The target is a terminase from a viral metagenome, possibly a single domain of it.

Target sequence: MATDSYTYGLSREEGQRLLVYRRALSAARTLLPHSPATHEVTAALSLALLDLLNLRDERRRDESRHQEEEHVEAMREEASRG

Starting nanobody, numbered sequentially along the chain: QVQLVESGGGVVQPGRSLRLSCAASGSTSGIIDMGWYRQAPGKQRELVASISTGDGGTNYADSVKGRFTISRDNSKNTMYLQMNSLKPEDTAVYYCYAFDVSLPEDTPVEQLAYWGQGTQVTVSS

A model of the two together, with the target as the first chain:
Amino acid sequence: MATDSYTYGLSREEGQRLLVYRRALSAARTLLPHSPATHEVTAALSLALLDLLNLRDERRRDESRHQEEEHVEAMREEASRG
Amino acid sequence: QVQLVESGGGVVQPGRSLRLSCAASGSTSGIIDMGWYRQAPGKQRELVASISTGDGGTNYADSVKGRFTISRDNSKNTMYLQMNSLKPEDTAVYYCYAFDVSLPEDTPVEQLAYWGQGTQVTVSS
Repeated sequence: MATDSYTYGLSREEGQRLLVYRRALSAARTLLPHSPATHEVTAALSLALLDLLNLRDERRRDESRHQEEEHVEAMREEASRG
Repeated sequence: QVQLVESGGGVVQPGRSLRLSCAASGSTSGIIDMGWYRQAPGKQRELVASISTGDGGTNYADSVKGRFTISRDNSKNTMYLQMNSLKPEDTAVYYCYAFDVSLPEDTPVEQLAYWGQGTQVTVSS
């Protein structure tokens, strides 16, 4: 199965949230030639993007904590090889 | 290419007011929404207020309704956030953003909208 470049490095949940955002964006682009964007459409887009960014930040914090835990464990193992 | 320049943050006592500004420049014709979010240490980004360039309609977080007012000067591509009756829980970095439908659908996640660098608002006695 080939991964495409825009989803590379994303979790499954992040990928799902990105698809929701992109559907909303595509809908907004379709509607704009016929009517001005309404605040309901723009609010939905803004909230979807912020939700995606919050999920990404949460994942990155979890990854940083995991990396720090691995570092501390490696230092313990080195100290115990005496 | 759109640049956002924020100003107006600071340190104030509870009950006081601040007015934030966000000036947009560059290729602004694709912008359909501008707004503010805020982030306090250890918390998620929270939408504070937004305004549509289409119908001029606004959205506010429940925590700021009745105290904050977003407005836009269409002739200057500048957005304002009037923050009245400030509380310690309003302390955060405030970021303006602009949502632009001209961005390609396959734009990387970090580039999906234009963002300011943030302005600190601190409400403490």

All structures here are predicted, and every effect on binding is a computed judgment of the interface, not a measurement.

What happens when the starting nanobody takes S52→V/V101→P, in CDR2 and CDR3 respectively?

Result: The variant ranks lower. Before the swaps, S52 hydrogen-bonds to the backbone of target A37, while V101 rests against target L25, R29 and L32 and bonds to R29 through its backbone. Afterwards, the binder cannot be placed reliably. Valine lacks serine's hydroxyl and proline constrains the backbone, so either swap could be responsible.

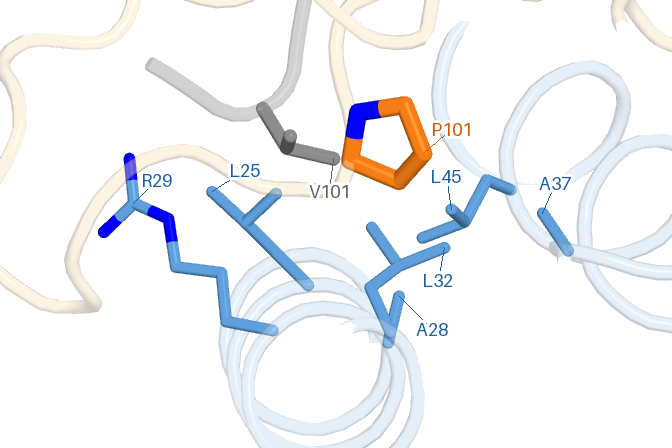
V101→P overlaid on the earlier pose, with the old side chain gray, the new one orange, and target residues including L25, R29 and L32 blue. Each close-up shows one of several predicted models, with close polar atoms joined by dashes; some don't hold up in repeat predictions, and the text doesn't count them.

How does P104→S fare in CDR3?

Result: It underperforms in silico against the parent, the best design so far. P104 only grazes target R29, yet the serine variant has no dependable pose. Proline's ring may help shape the loop, but the contacts alone do not explain the loss.

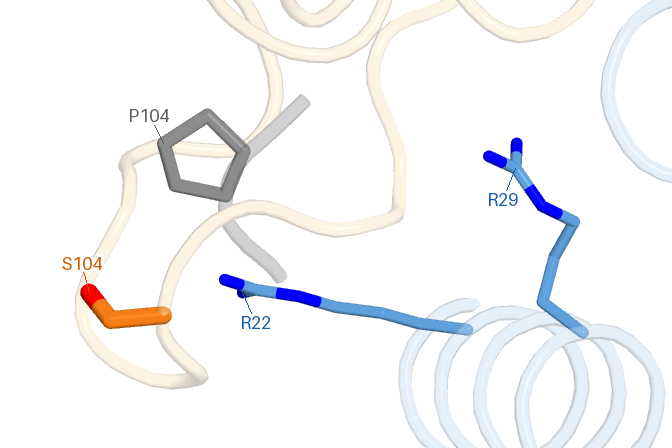
P104→S beside target R22 and R29.

What does S52→L do in CDR2?

Result: The modelled interface deteriorates. The small serine sits against target H39 and T42 while bonding to the backbone of A37, and with leucine the binder's placement becomes uncertain. A larger side chain that cannot hydrogen-bond probably suits this spot poorly.

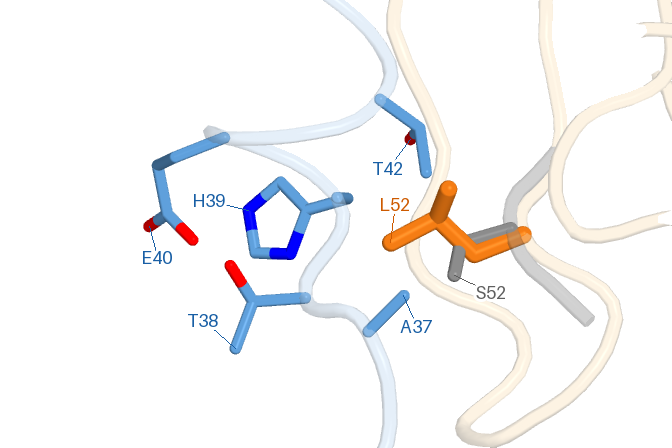
S52→L overlaid on the earlier pose, near target A37, H39 and T42.

Suppose CDR3 trades a charge for a hydrophobic side chain, with E105→I?

Result: This step ranks lower. E105 forms a salt bridge with target R29 and a backbone hydrogen bond to target R22. Isoleucine cannot pair with arginine's charge, a plausible cost, although the variant's pose is too doubtful to show what replaces those contacts.

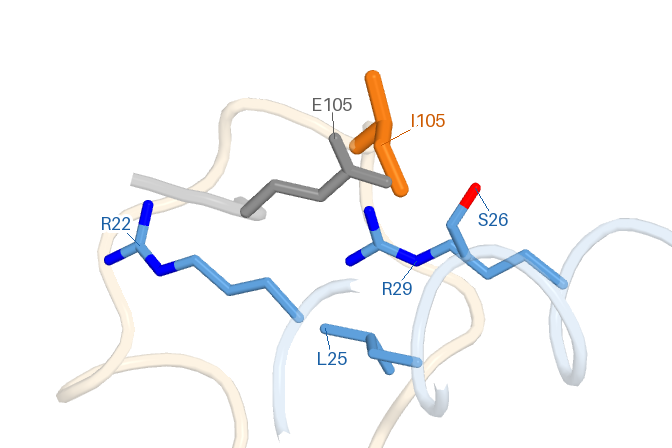
E105→I overlaid on the earlier pose, near target R22, S26 and R29.

And if CDR3 exchanges an aromatic ring for a branched chain, with F99→L?

Result: The modelled interface improves, and this design becomes the parent. F99 lies against target Y21, L45 and L49, whereas leucine keeps L45, leaves the others and meets S46. It stays hydrophobic while taking less room, which may let the binder settle more comfortably against the target helix.

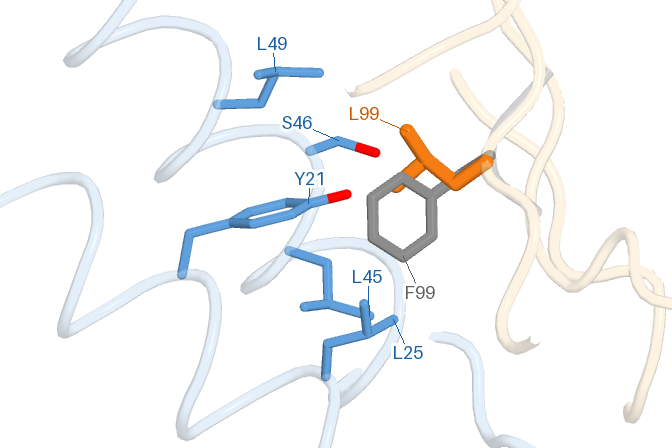
F99→L among target Y21, L45, S46 and L49.

What follows from giving a CDR2 glycine a side chain, with G54→Y?

Result: The design ranks below its parent. G54 just brushes target P36 and A37. Tyrosine reaches target L32, but binder S52 loses its bond to the target's A37 backbone and its contact with T42. The new packing seems not to repay the disturbance nearby, even with a backbone bond gained between binder T107 and target R22.

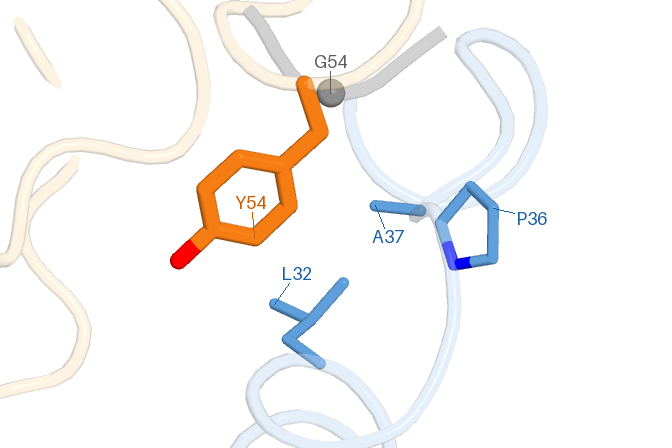
G54→Y near target L32, P36 and A37.

Where does E105→T/E110→Y, replacing two CDR3 glutamates, leave the design?

Result: It ranks far lower. In the parent, the backbone of E105 bonds to target R22, and E110 makes salt bridges with target R56 and R60. No trustworthy pose emerges for the variant. Removing negative charge beside these arginines is a likely cause, but the two swaps cannot be separated here.

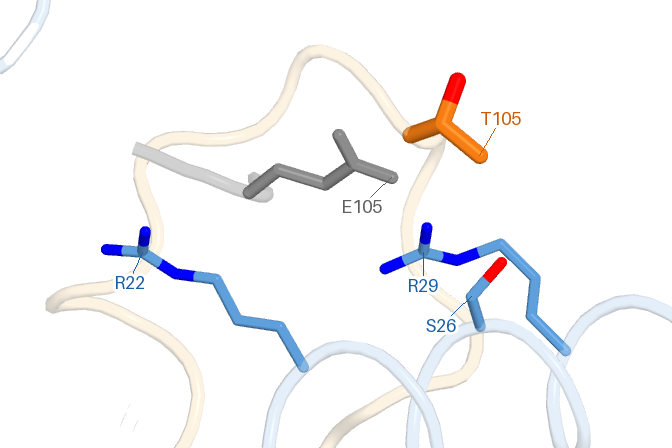
E105→T overlaid on the earlier pose, near target R22, S26 and R29.

What comes of turning an acid into its amide in CDR2, with D55→N?

Result: The modelled interface deteriorates sharply. D55 nestles against target T38 and H39, hydrogen-bonding to H39 and the backbone of A37, but it also lies near the like charge of target E40. Asparagine would remove that repulsion, yet the model no longer places the binder with confidence. Perhaps the carboxylate's ability to accept hydrogen bonds from H39 matters more.

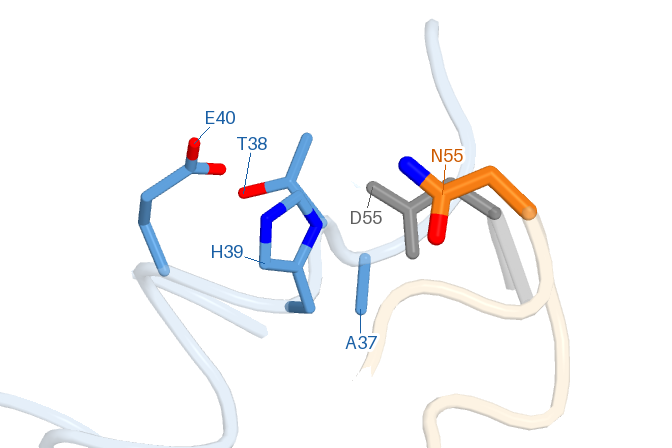
D55→N overlaid on the earlier pose, beside target A37, T38, H39 and E40.

How does the parent respond to S52→L/D106→V, spanning CDR2 and CDR3?

Result: The pair underperforms in silico by a wide margin, and its pose is unresolved. S52 holds the target loop at A37 and H39, while D106 hardly reaches target R22. Since S52→L alone lowers the starting design's rank, it is a reasonable suspect, though D106→V may add to the loss.

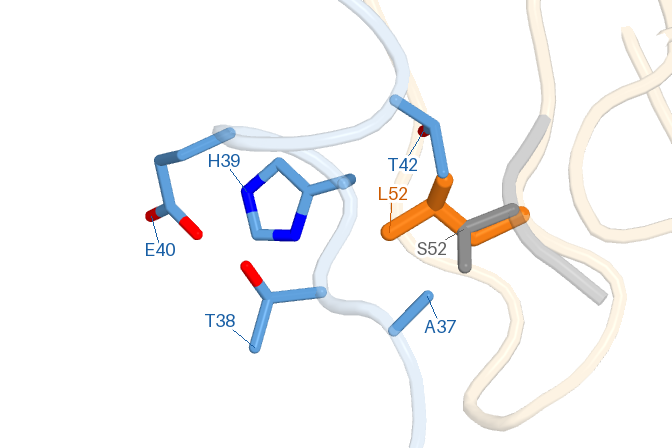
S52→L superimposed on the earlier pose, with target A37, T38, H39 and T42.

What about L99→Y, which puts a hydroxyl-bearing ring in CDR3?

Result: The variant ranks far below the parent. L99 contacts target L45 and S46, and tyrosine yields no reliable arrangement. With leucine ahead of both phenylalanine and tyrosine, the site appears to prefer a smaller aliphatic group to an aromatic one.

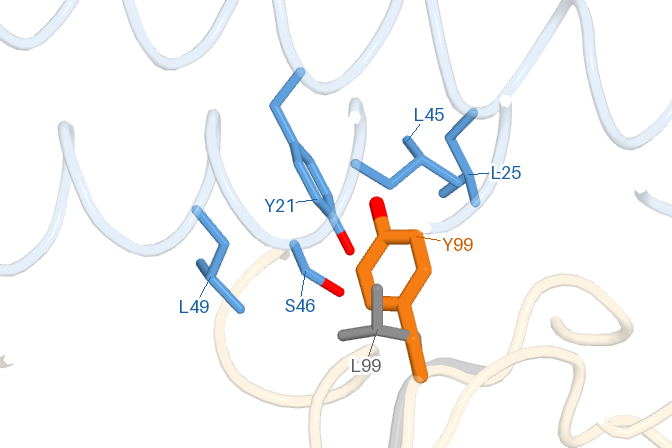
L99→Y overlaid on the earlier pose, among target Y21, L45, S46 and L49.

What does the acid-to-amide swap D33→N do in CDR1?

Result: It outperforms the parent in silico and is carried forward. Like aspartate, asparagine hydrogen-bonds to target T42 and S46 and rests on T42. These partners are uncharged, so a neutral amide may serve them while being easier to remove from water. Elsewhere, binder R45 and T107 gain bonds to target N54 and R22 respectively, while binder L103 loses its bond to target R29, so the cause may not be purely local.

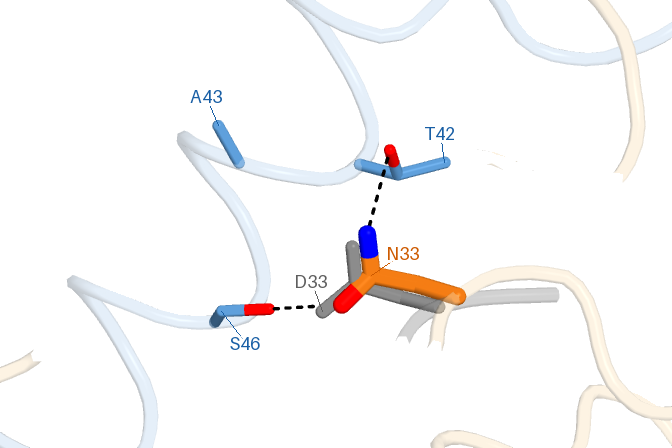
D33→N beside target T42, A43 and S46.

How do the CDR2 and CDR3 swaps S52→N/A113→I fare together?

Result: They rank much lower, leaving the binding geometry in doubt. S52 bonds to the backbone of target A37 and touches H39, and A113 only skims target L49. Both replacements are bulkier, so either could crowd the interface, even though asparagine keeps position 52 polar.

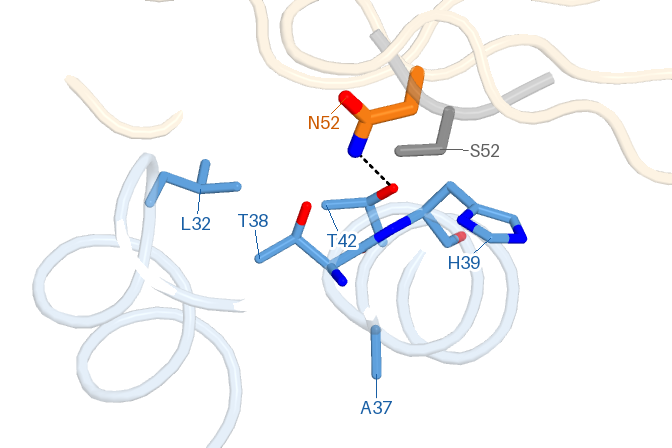
S52→N near target A37, H39 and T42.

What does G54→Y do now that the parent carries N33?

Result: The modelled interface deteriorates greatly. Glycine's light touch on target P36 and A37 gives way to a tyrosine with no consistent partner, although binder L103 regains its backbone bond to target R29. The contacts say little about so large a drop. Both attempts fit the idea that this CDR2 turn benefits from glycine's backbone freedom.

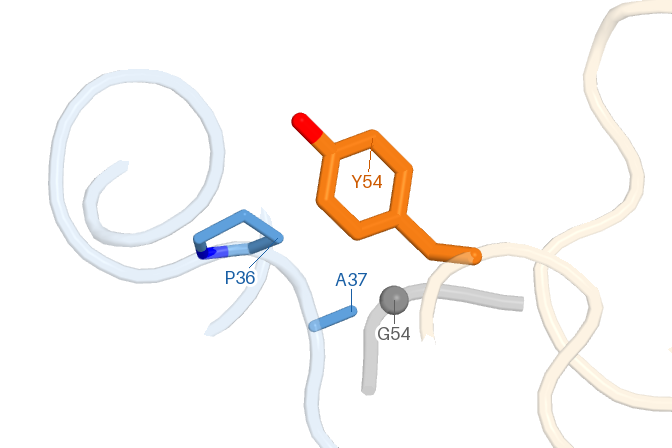
G54→Y beside target P36 and A37.

Suppose two CDR3 prolines change at once, with P104→S/P108→I?

Result: The design ranks higher and becomes the parent. Each proline makes only glancing contact with target R22. Now S104 bonds to R22 through its backbone and lies against target L25 and S26, while I108 finds no lasting contact. Binder D106 takes over from T107 in bonding to R22, and binder V101 and V109 reach target A28 and L53 respectively, which suggests a loop that has resettled. P104→S alone ranks lower in the starting design, and P108→I is never tried alone, so neither can claim the gain.

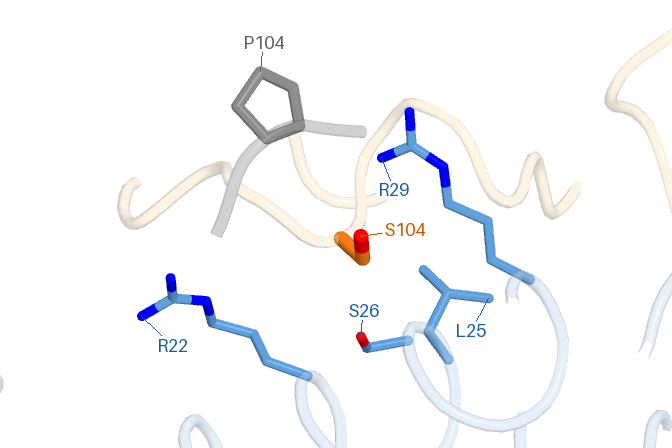
P104→S with the old binder overlaid on the new pose, near target R22, L25, S26 and R29.

What is the effect of shortening a CDR3 side chain with V101→A?

Result: This step underperforms in silico. Valine spans target A28, R29 and L32, but alanine keeps only R29, adding a backbone bond to it. Binder I32 picks up target L32, while binder S104 loses target S26. Valine's branches probably cover this hydrophobic patch better than a lone methyl group can.

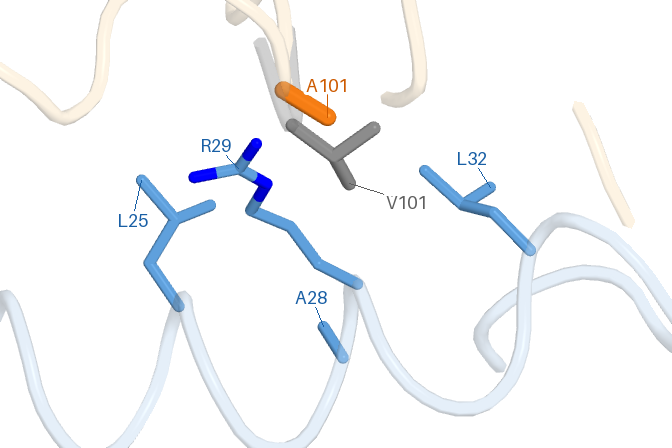
V101→A among target L25, A28, R29 and L32.

And a polar side chain in CDR1, with I32→Q?

Result: The variant ranks far lower. Isoleucine leans on target T42, whereas glutamine meets target L32 instead. CDR3 contacts shift too: V101 trades target A28 for L25, and S104 loses its packing against target L25 and S26. A polar amide may sit poorly beside leucine and unsettle the adjacent binder loop.

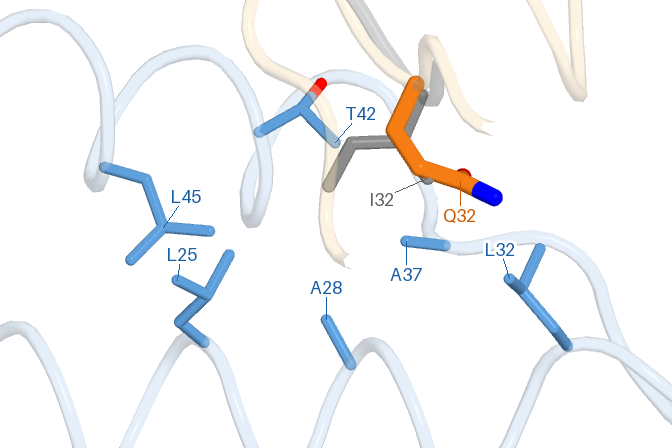
I32→Q near target L25, A28, L32 and T42.

What happens when E110→R reverses a charge in CDR3?

Result: The modelled interface deteriorates. Glutamate's salt bridge to target R56 disappears, and arginine lies against target Y8 instead. Binder Y37 and E105 gain some packing, but binder V101 loses target L32 and S104 loses its bond to target R22. The loss of charge pairing with R56 is a likely explanation.

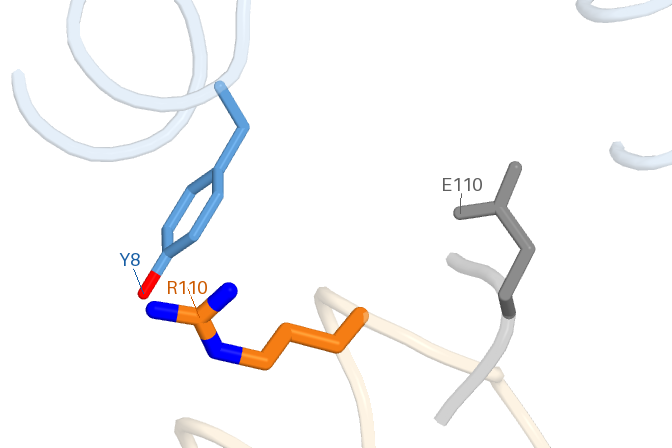
E110→R with the old binder overlaid on the new pose, beside target Y8.

The best design overall carries D33→N/F99→L/P104→S/P108→I. It ranks far higher than the start, and its interface is predicted with moderate confidence.

Final sequence: QVQLVESGGGVVQPGRSLRLSCAASGSTSGIINMGWYRQAPGKQRELVASISTGDGGTNYADSVKGRFTISRDNSKNTMYLQMNSLKPEDTAVYYCYALDVSLSEDTIVEQLAYWGQGTQVTVSS

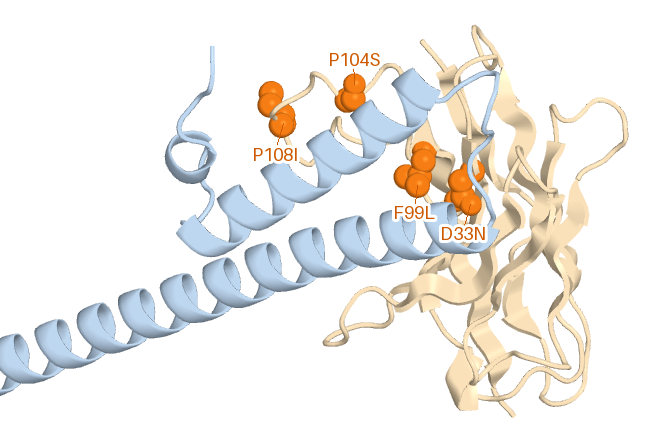
The final complex, with the target pale blue, the binder pale orange, and side chains that differ from the start as orange spheres.

So what does this target want from a binder? Along its helices, the predictions favor medium-sized aliphatic side chains: binder L99 against target L45, V101 against target A28, R29 and L32, and I32 against target T42. Binder Y37, L47, V109, L112 and W115 cover more of the leucine-rich surface, and framework R45 engages target N54 and D57, although no swap tests these positions.

Among polar contacts, the predictions favor neutral N33 facing target T42 and S46, small S52 and acidic D55 at the target loop from A37 to H39, and acidic E110 opposite target R56. In CDR3, they favor S104 and I108 as a pair, with the loop's backbone bonding to target R22.

They disfavor aromatic rings at binder position 99, tyrosine at 54, leucine at 52, glutamine at 32, alanine at 101, isoleucine at 105 and a positive charge at 110. Charge has to be judged site by site, since the same aspartate-to-asparagine swap improves the modelled interface at position 33 and sharply worsens it at 55.